The target was a flavodoxin from Pseudomonadota. The site combined the faces of two helices, rich in acidic residues, with a neighbouring loop and the hydrophobic end of the chain.

Target sequence: MSYLLIVANCPSDNALKLFESVVKGAKDTDYPVVFKTPLEATAADVISSSGVILGTTENFGYMSGLVKDFLERIYYPCMDQTDGLPWAFYVKAGLNGTGATNSVQKVISGLRWKLVQEPVLFHGAFKQDFLEEAETLGAGMAEGLKLGIF

Starting minibinder, 80 residues: MSEKIEDLEKILLLIEAGKAPFVVSDEEFKKELEEIAEETGAKVKFKKYKHKYFIFIPDNASKKKLLKALKKLKKEEEKQ

Computed backbone of the complex, before any changes:
């Protein structure tokens, strides 16, 4: 049995709360979960996974530099070995989120992963509802993998 | 436009985009979706998570059956 890999940068307490909520939602389904920071996560982690949730802040109209570094390190090792890998992602943004959203999808398009959920945007002032949305993302992804229908 | 029409629009868009799960909080709408799935023969998986229901549609045949039925339902709701 494989696992759901969750990788996200967490430069703030609020980013960490989102990450922990995604992990909690996934774990609530009893599906195996591996969660790592972008610096800790490797191509082997991705290749061995059954699916990936990626979380990024938006910085300068782009994904986080730490997330970009992760994607750069895993890109060629995963190419042609991870076709169709189910993935989903979220963006934590103060204003817009469009730049991070587009930049993540652009890089991953070359890997031919399957985006299985609409991108989740956590936009603006932090709210308690964001934590419930993050839990829902994690739980929904894990349930889909558990059912084997992604 | 009613809340039900908005929910129908959301589920139709997600089915067409091949995305899952749908998340529904309204118990009445969830029951209606169950009835439609039974009536059309569409295979649908409902998974409860807290106060929400995840809705997964495991194959393309079931997606087509649900799209047809839900488009019809949306038209009927719009006439009200």
């Amino acid at each position: 049995m494989s696992y759901l890999l969750i990788v996200a940068n967490c430069p703030s307490d609020n980013a960490l709360k989102l990450f922990e909520s995604v992990v909690k939602g996934a774990k609530d389904t009893d599906y195996p979960v591996v969660f790592k920071t972008p610096l800790e996560a490797t191509a082997a982690d991705v290749i061995s996974s059954s699916g990936v949730i990626l979380g990024t802040t938006e910085n300068f109209g782009y994904m986080s530099g730490l997330v970009k570094d992760f994607l750069e390190r895993i890109y060629y090792p995963c190419m042609d070995q991870t076709d169709g890998l189910p993935w989903a992602f979220y963006v934590k943004a103060g204003l817009n989120g469009t730049g991070a959203t587009n930049s993540v999808q652009k890089v991953i398009s070359g890997l031919r992963w399957k985006l299985v959920q609409e991108p989740v945007l956590f936009h603006g002032a932090f709210k308690q509802d964001f934590l419930e949305e993050a839990e829902t993302l994690g739980a929904g992804m894990a349930e889909g993998l558990k059912l084997g229908i992604f | 436009m009613s809340e039900k029409i908005e929910d129908l629009e959301k589920i139709l868009l997600l089915i067409e985009a091949g995305k899952a799960p749908f998340v529904v909080s309204d118990e009445e709408f969830k029951k209606e979706l169950e009835e439609i799935a039974e009536e059309t023969g569409a295979k649908v998986k409902f998974k409860k998570y807290k106060h929400k229901y995840f809705i997964f549609i495991p194959d393309n045949a079931s997606k087509k059956k649900l799209l047809k039925a839900l488009k019809k339902l949306k038209k009927e709701e719009e006439k009200q």

All structures and binding effects described here were computed, and none was measured. Initially, binder residues 19 to 21 ran alongside target L115 to E118, while a small binder sheet covered the target helix spanning E132 to L147. Each candidate was made from, and compared with, the parent sequence, meaning the best design so far. Swaps were always in the binder.

Swapping A to P at position 20 weakened the modelled interaction. In this loop, A20 had made a backbone hydrogen bond with target V116. Proline, which has no amide hydrogen, lost that bond and only grazed the target, probably gaining too little packing here to compensate.

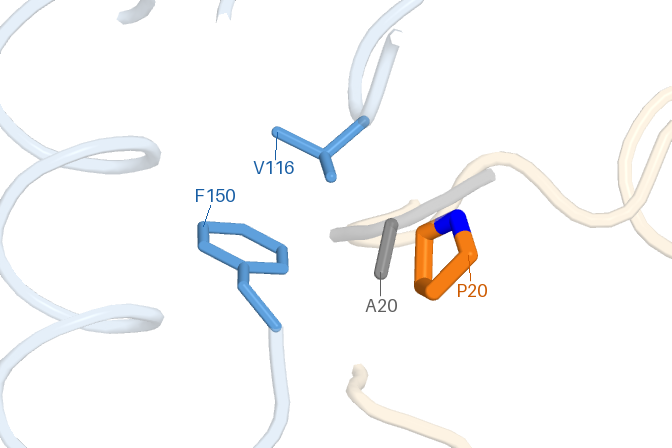
A to P at position 20 near target V116 and F150, with the old side chain gray, the new one orange and target residues blue. Throughout, dashed lines are the polar contacts of just the one model drawn; the text follows the consensus of the predictions, so the two can differ.

A candidate with P to L at position 21, F to L at 54 and K to R at 71 came out ahead in the prediction and became the parent sequence. In the first strand, L21 added a backbone hydrogen bond with target V116 and contact with target F150. In the third strand, L54 kept only target G140, while helical position 71 stayed off the interface. Better backbone pairing is a plausible explanation, though no swap was isolated.

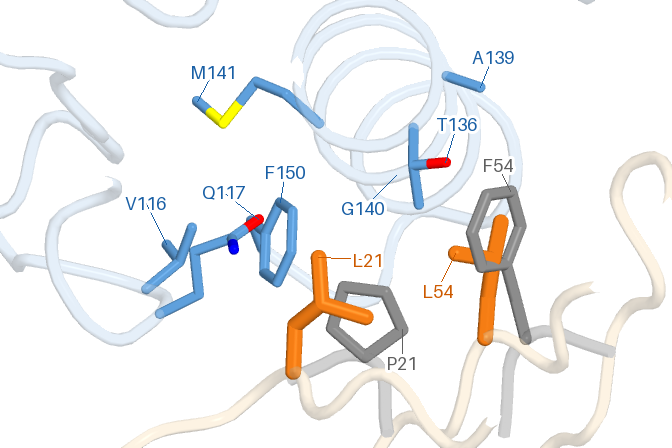
P to L at 21 and F to L at 54, with target V116, G140 and F150.

With L to V at position 21, K to R at 45 and K to A at 50, predicted binding was far worse. The shorter V21 no longer reached target G140, and A50 gave up a loop salt bridge to target E135. These losses may have outweighed the new contact between R45, in the second strand, and target L147.

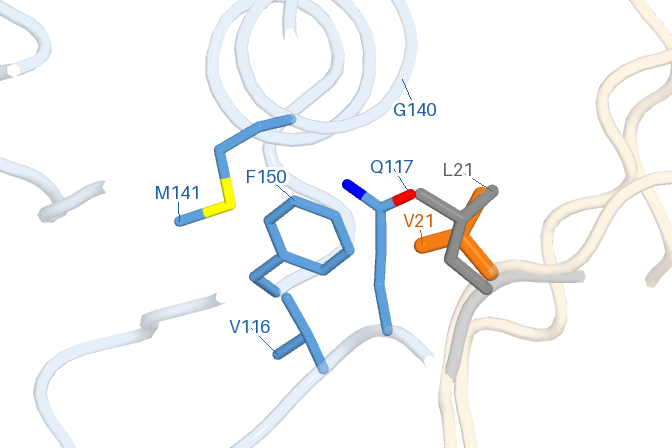
L to V at 21, with target V116, G140 and F150.

Changing K to L at position 19, K to Y at 47 and F to I at 56 left the candidate behind in the prediction. L19 gained target E118, but Y47 lost target L147 and the salt bridge to E143. In the third strand, F56 had lain against target E143, G144, L147, I149 and F150, whereas isoleucine reached only I149.

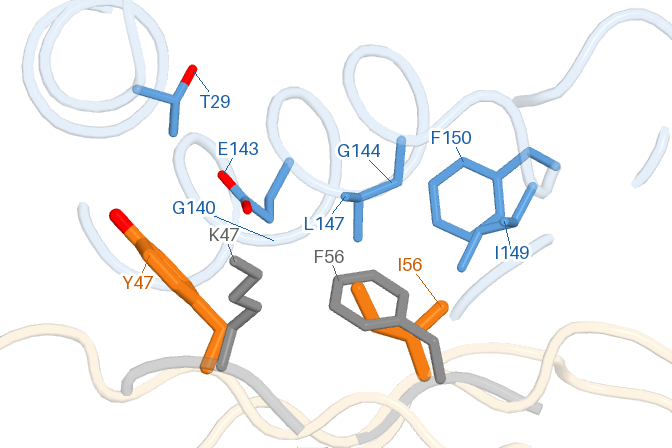
F to I at 56 and K to Y at 47, with target E143, L147 and I149.

The combination of A to V at position 20, L to V at 54 and F to Y at 56 was predicted to bind far worse. Both valines kept the existing contacts. Y56 formed a hydrogen bond to the backbone of target G140 but lost E143 and L147, suggesting that its hydroxyl fitted awkwardly into this largely nonpolar patch.

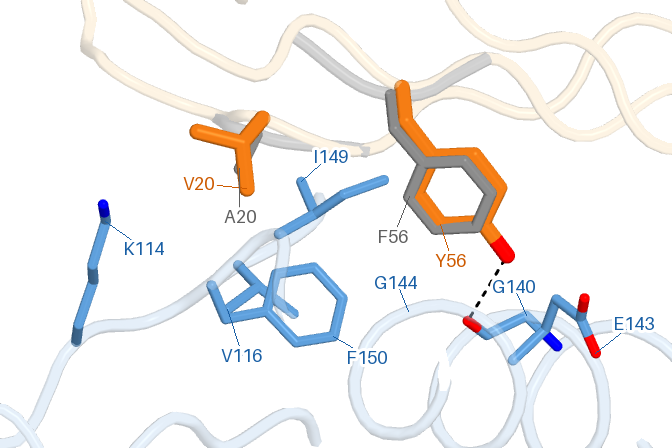
F to Y at 56 and A to V at 20, with target V116, G140 and F150.

Swapping K to Y at position 19 strengthened the modelled interaction, and the swap was carried forward. Like lysine, this loop tyrosine lay against target L115, V116 and Q117, but it also covered E118. Its broad ring probably offered a better packing surface. Elsewhere, binder F56 gained target G140.

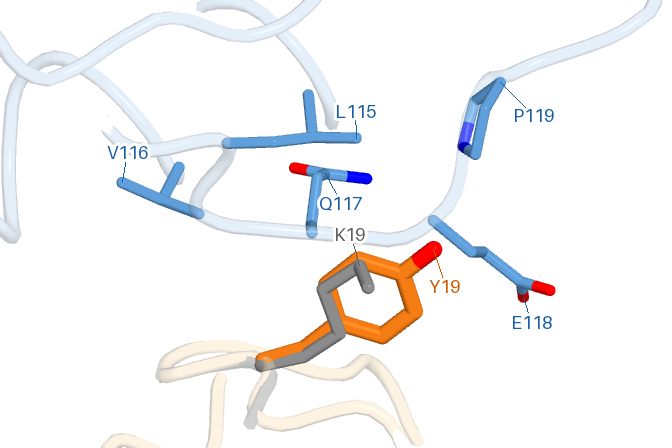
K to Y at 19, with target L115 through P119.

The candidate carrying Y to A at position 19, K to V at 47 and K to S at 52 fell far behind in the prediction. All three side chains became shorter and covered less of the target. A19 kept only a glancing contact with target V116, V47 lost target L147, and S52 scarcely reached target T136.

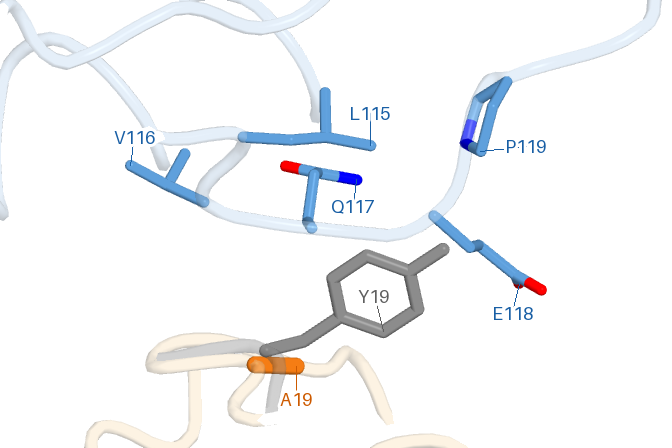
Y to A at 19, with target L115 through P119.

Swapping A to M at position 20, K to E at 52 and P to F at 58 left predicted binding about the same, so the parent sequence stayed. M20 added target K114 and I149, and the loop residue F58 also settled against I149. Meanwhile E52 drew away from target T136 and binder F56 lost target L147, so gains and losses may have cancelled.

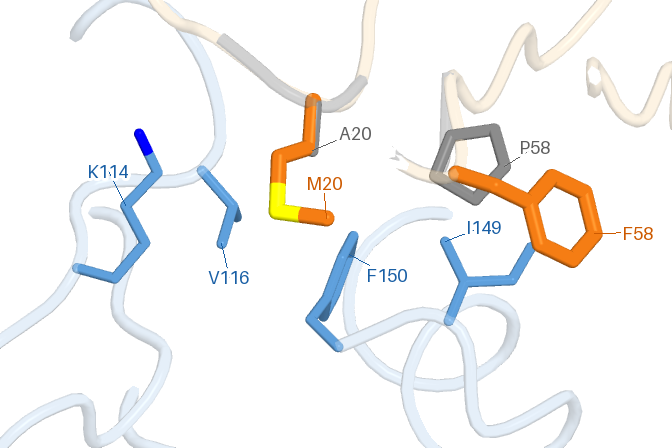
A to M at 20 and P to F at 58, with target K114, I149 and F150.

After K to P at position 10, L to E at 21 and K to R at 50, the modelled interaction became far weaker. The binder could not be placed reliably, so there were no new contacts to interpret. Proline may have disturbed the first helix, where K10 had paired with target E118, and glutamate put a charge where leucine had met target F150.

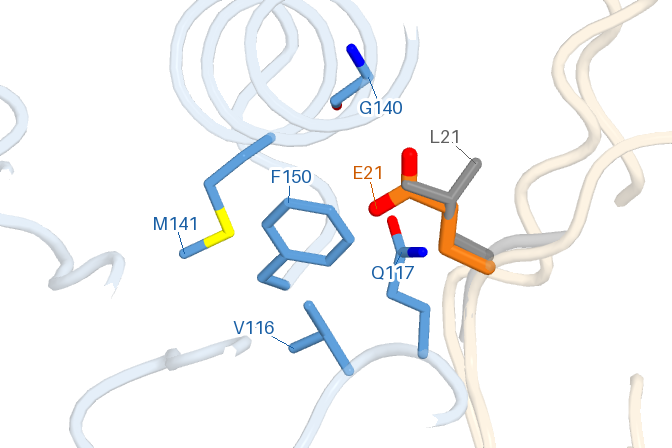
L to E at 21, with target V116, G140 and F150.

Together, G to P at position 18, Y to F at 19 and L to A at 21 were predicted to weaken binding greatly. P18 lost the backbone hydrogen bond to target K114, F19 shifted toward target F150, and A21 fell short of target G140. Binder A20 also lost its bond with target V116, suggesting that the whole loop had moved.

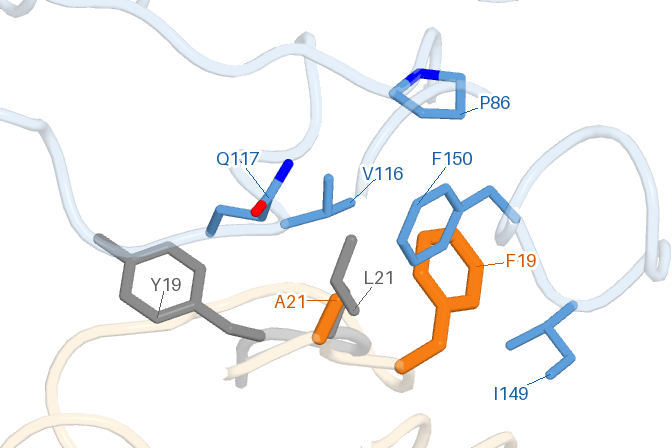
Y to F at 19 and L to A at 21 near target V116, Q117 and F150, with the old binder laid onto the new pose.

A candidate with Y to L at position 49, L to I at 54 and F to W at 56 came out far behind in the prediction. In the second strand, L49 lost tyrosine's hydrogen bond to target D28 and its contact with A139. I54 gained target T136, while W56 bonded to the backbone of target G140 but lost L147. Binder K47 also lost its packing, perhaps displaced by the larger ring.

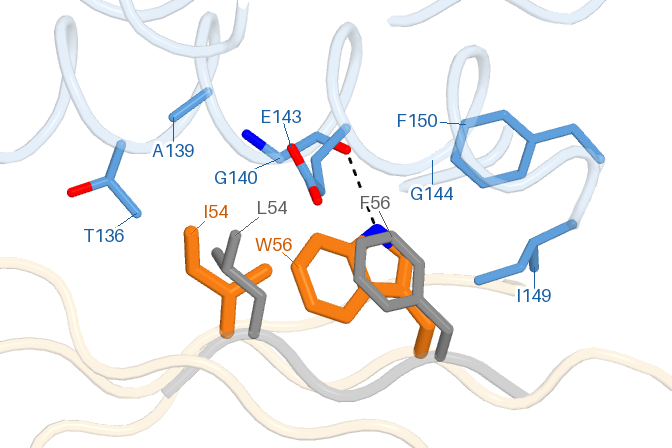
F to W at 56 and L to I at 54, with target T136, G140 and F150.

Changing Y to R at position 19, K to A at 45 and F to L at 56 made the modelled interaction much weaker. R19 formed a salt bridge with target E118, but binder K10 lost its own. A45 only brushed target I149, and L56 kept just target I149 and F150, leaving the helix surface that phenylalanine had covered.

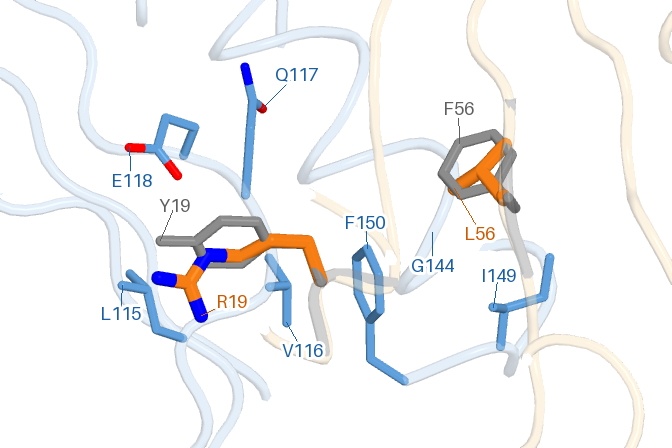
F to L at 56 and Y to R at 19, with target E118, I149 and F150.

With A to Y at position 20, K to R at 47 and K to E at 50, the candidate was predicted to bind worse. Y20 added target K114, and R47 paired with target E143. E50 gained a salt bridge to target K24 but sat near target D28 and E135, where repulsion may have outweighed the gains.

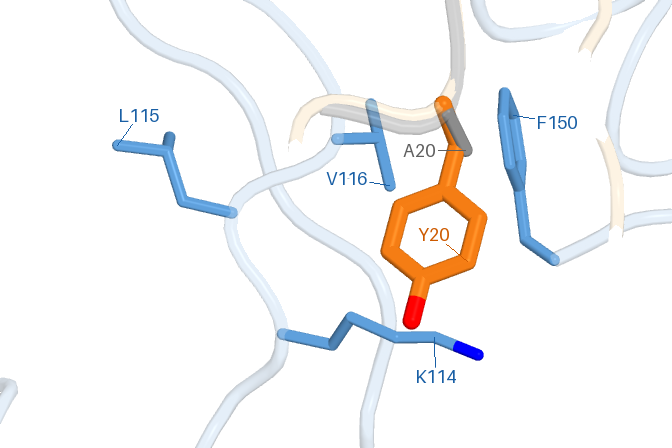
A to Y at 20, with target K114, V116 and F150.

Swapping G to A at position 18, K to H at 52 and L to A at 54 sharply weakened predicted binding. H52 added target E132, but A18 lost the backbone bond to target K114, and A54 made no lasting contact. Alanine was probably too short to reach target G140, which has no side chain to meet it.

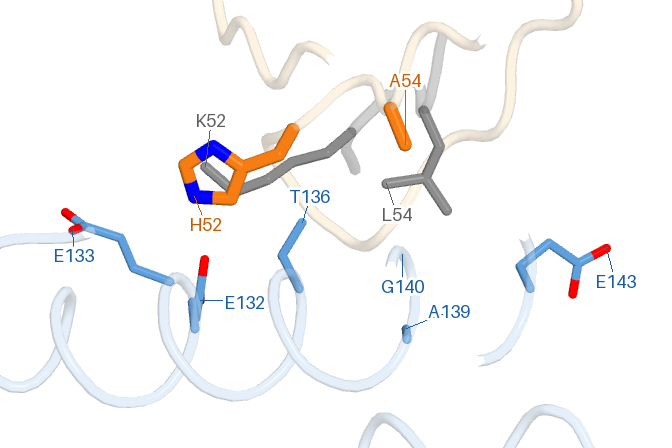
K to H at 52 and L to A at 54, with target E132, T136 and G140.

The candidate with K to R at position 10, G to H at 18 and K to Y at 50 came out behind in the prediction. R10 and H18 preserved the links to target E118 and K114. The clearest loss was at position 50, where neutral tyrosine could not replace the salt bridge to target E135.

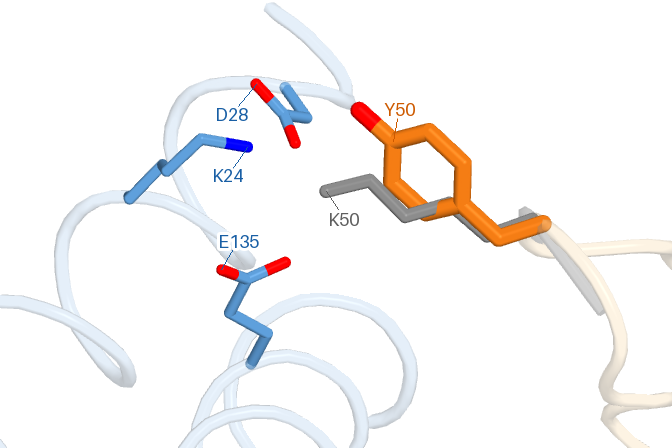
K to Y at 50, with target K24, D28 and E135.

Combining A to P at position 20, K to R at 52 and L to M at 54 was predicted to strengthen binding, and all three entered the parent sequence. Lysine had simply rested on target T136, whereas R52 also reached target E133 and formed salt bridges with D129 and E132. Flexible M54 spread beyond target G140 onto T136, A139 and E143. P20 again lost the backbone bond but now sat against target V116 and F150. Either proline suited the altered loop better, or the other swaps covered its cost.

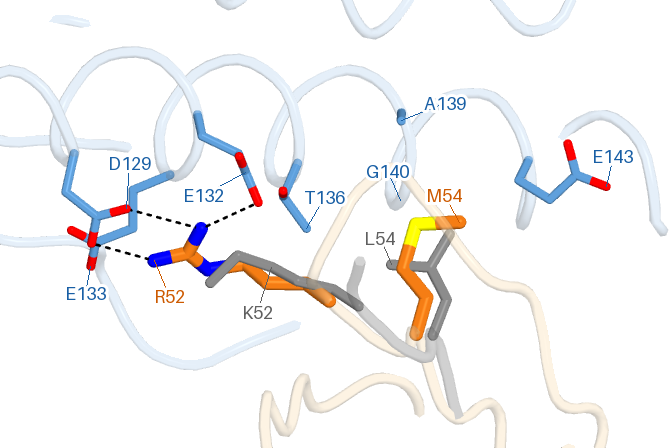
L to M at 54 and K to R at 52, with target D129, E132, T136 and A139.

Swapping L to E at position 14 left the prediction essentially level and was not kept. This helix position touched target E118 either way, while binder K10 lost its salt bridge there. The contacts do not explain why that loss mattered so little.

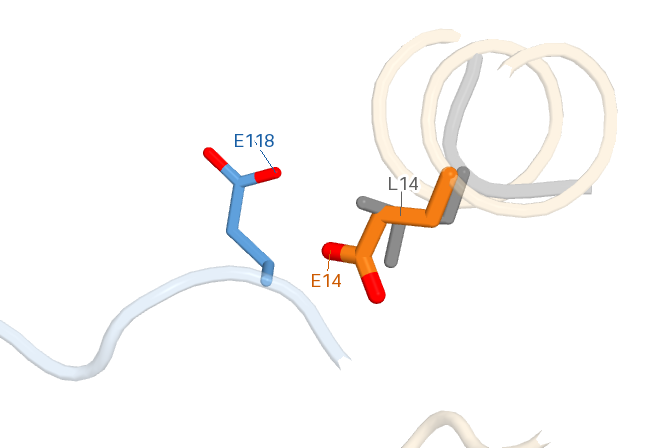
L to E at 14, with target E118.

A candidate with L to R at position 21, K to Y at 47 and F to H at 56 was predicted to bind far worse. No trustworthy placement emerged. Possibly the more polar R21 and H56 could not replace the hydrophobic contacts around target F150, and tyrosine lacked the charge that had paired with target E143.

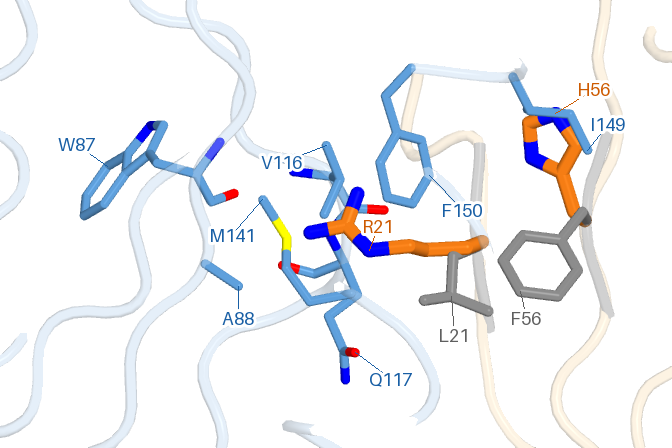
L to R at 21 and F to H at 56 near target V116, I149 and F150, with the variant laid onto the earlier design's pose.

The best design overall carried Y19, P20, L21, R52, M54 and R71, the last with no steady target contact. It was predicted to bind far better than the start, with a confidently modelled interface.

Final sequence: MSEKIEDLEKILLLIEAGYPLFVVSDEEFKKELEEIAEETGAKVKFKKYKHRYMIFIPDNASKKKLLKALRKLKKEEEKQ

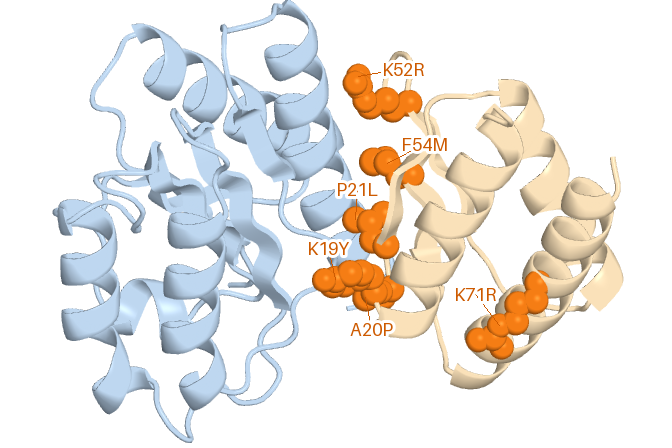
The final complex, with the target pale blue, the binder pale orange and side chains that differ from the start as orange spheres.

Along the target's L115 to E118 loop, the predictions favored tyrosine at binder position 19, the only gain isolated by a single swap, and leucine at 21, which combined backbone pairing with hydrophobic reach. Over the target helix and chain end, they favored a long, flexible methionine at 54 and phenylalanine at 56. Around this core they favored Y49, hydrogen-bonded to target D28, and positive side chains facing the target's acids: K47 at E143, K50 at E135, and R52 at D129 and E132. Proline at 20 appeared in an improved design only alongside other changes.

The predictions argued against shortening the side chains at 19, 21 or 54, putting a charge at 21, removing the positive charge at 50, or replacing F56, even with another aromatic residue. Those swaps all came in groups, so their individual costs remain inferences.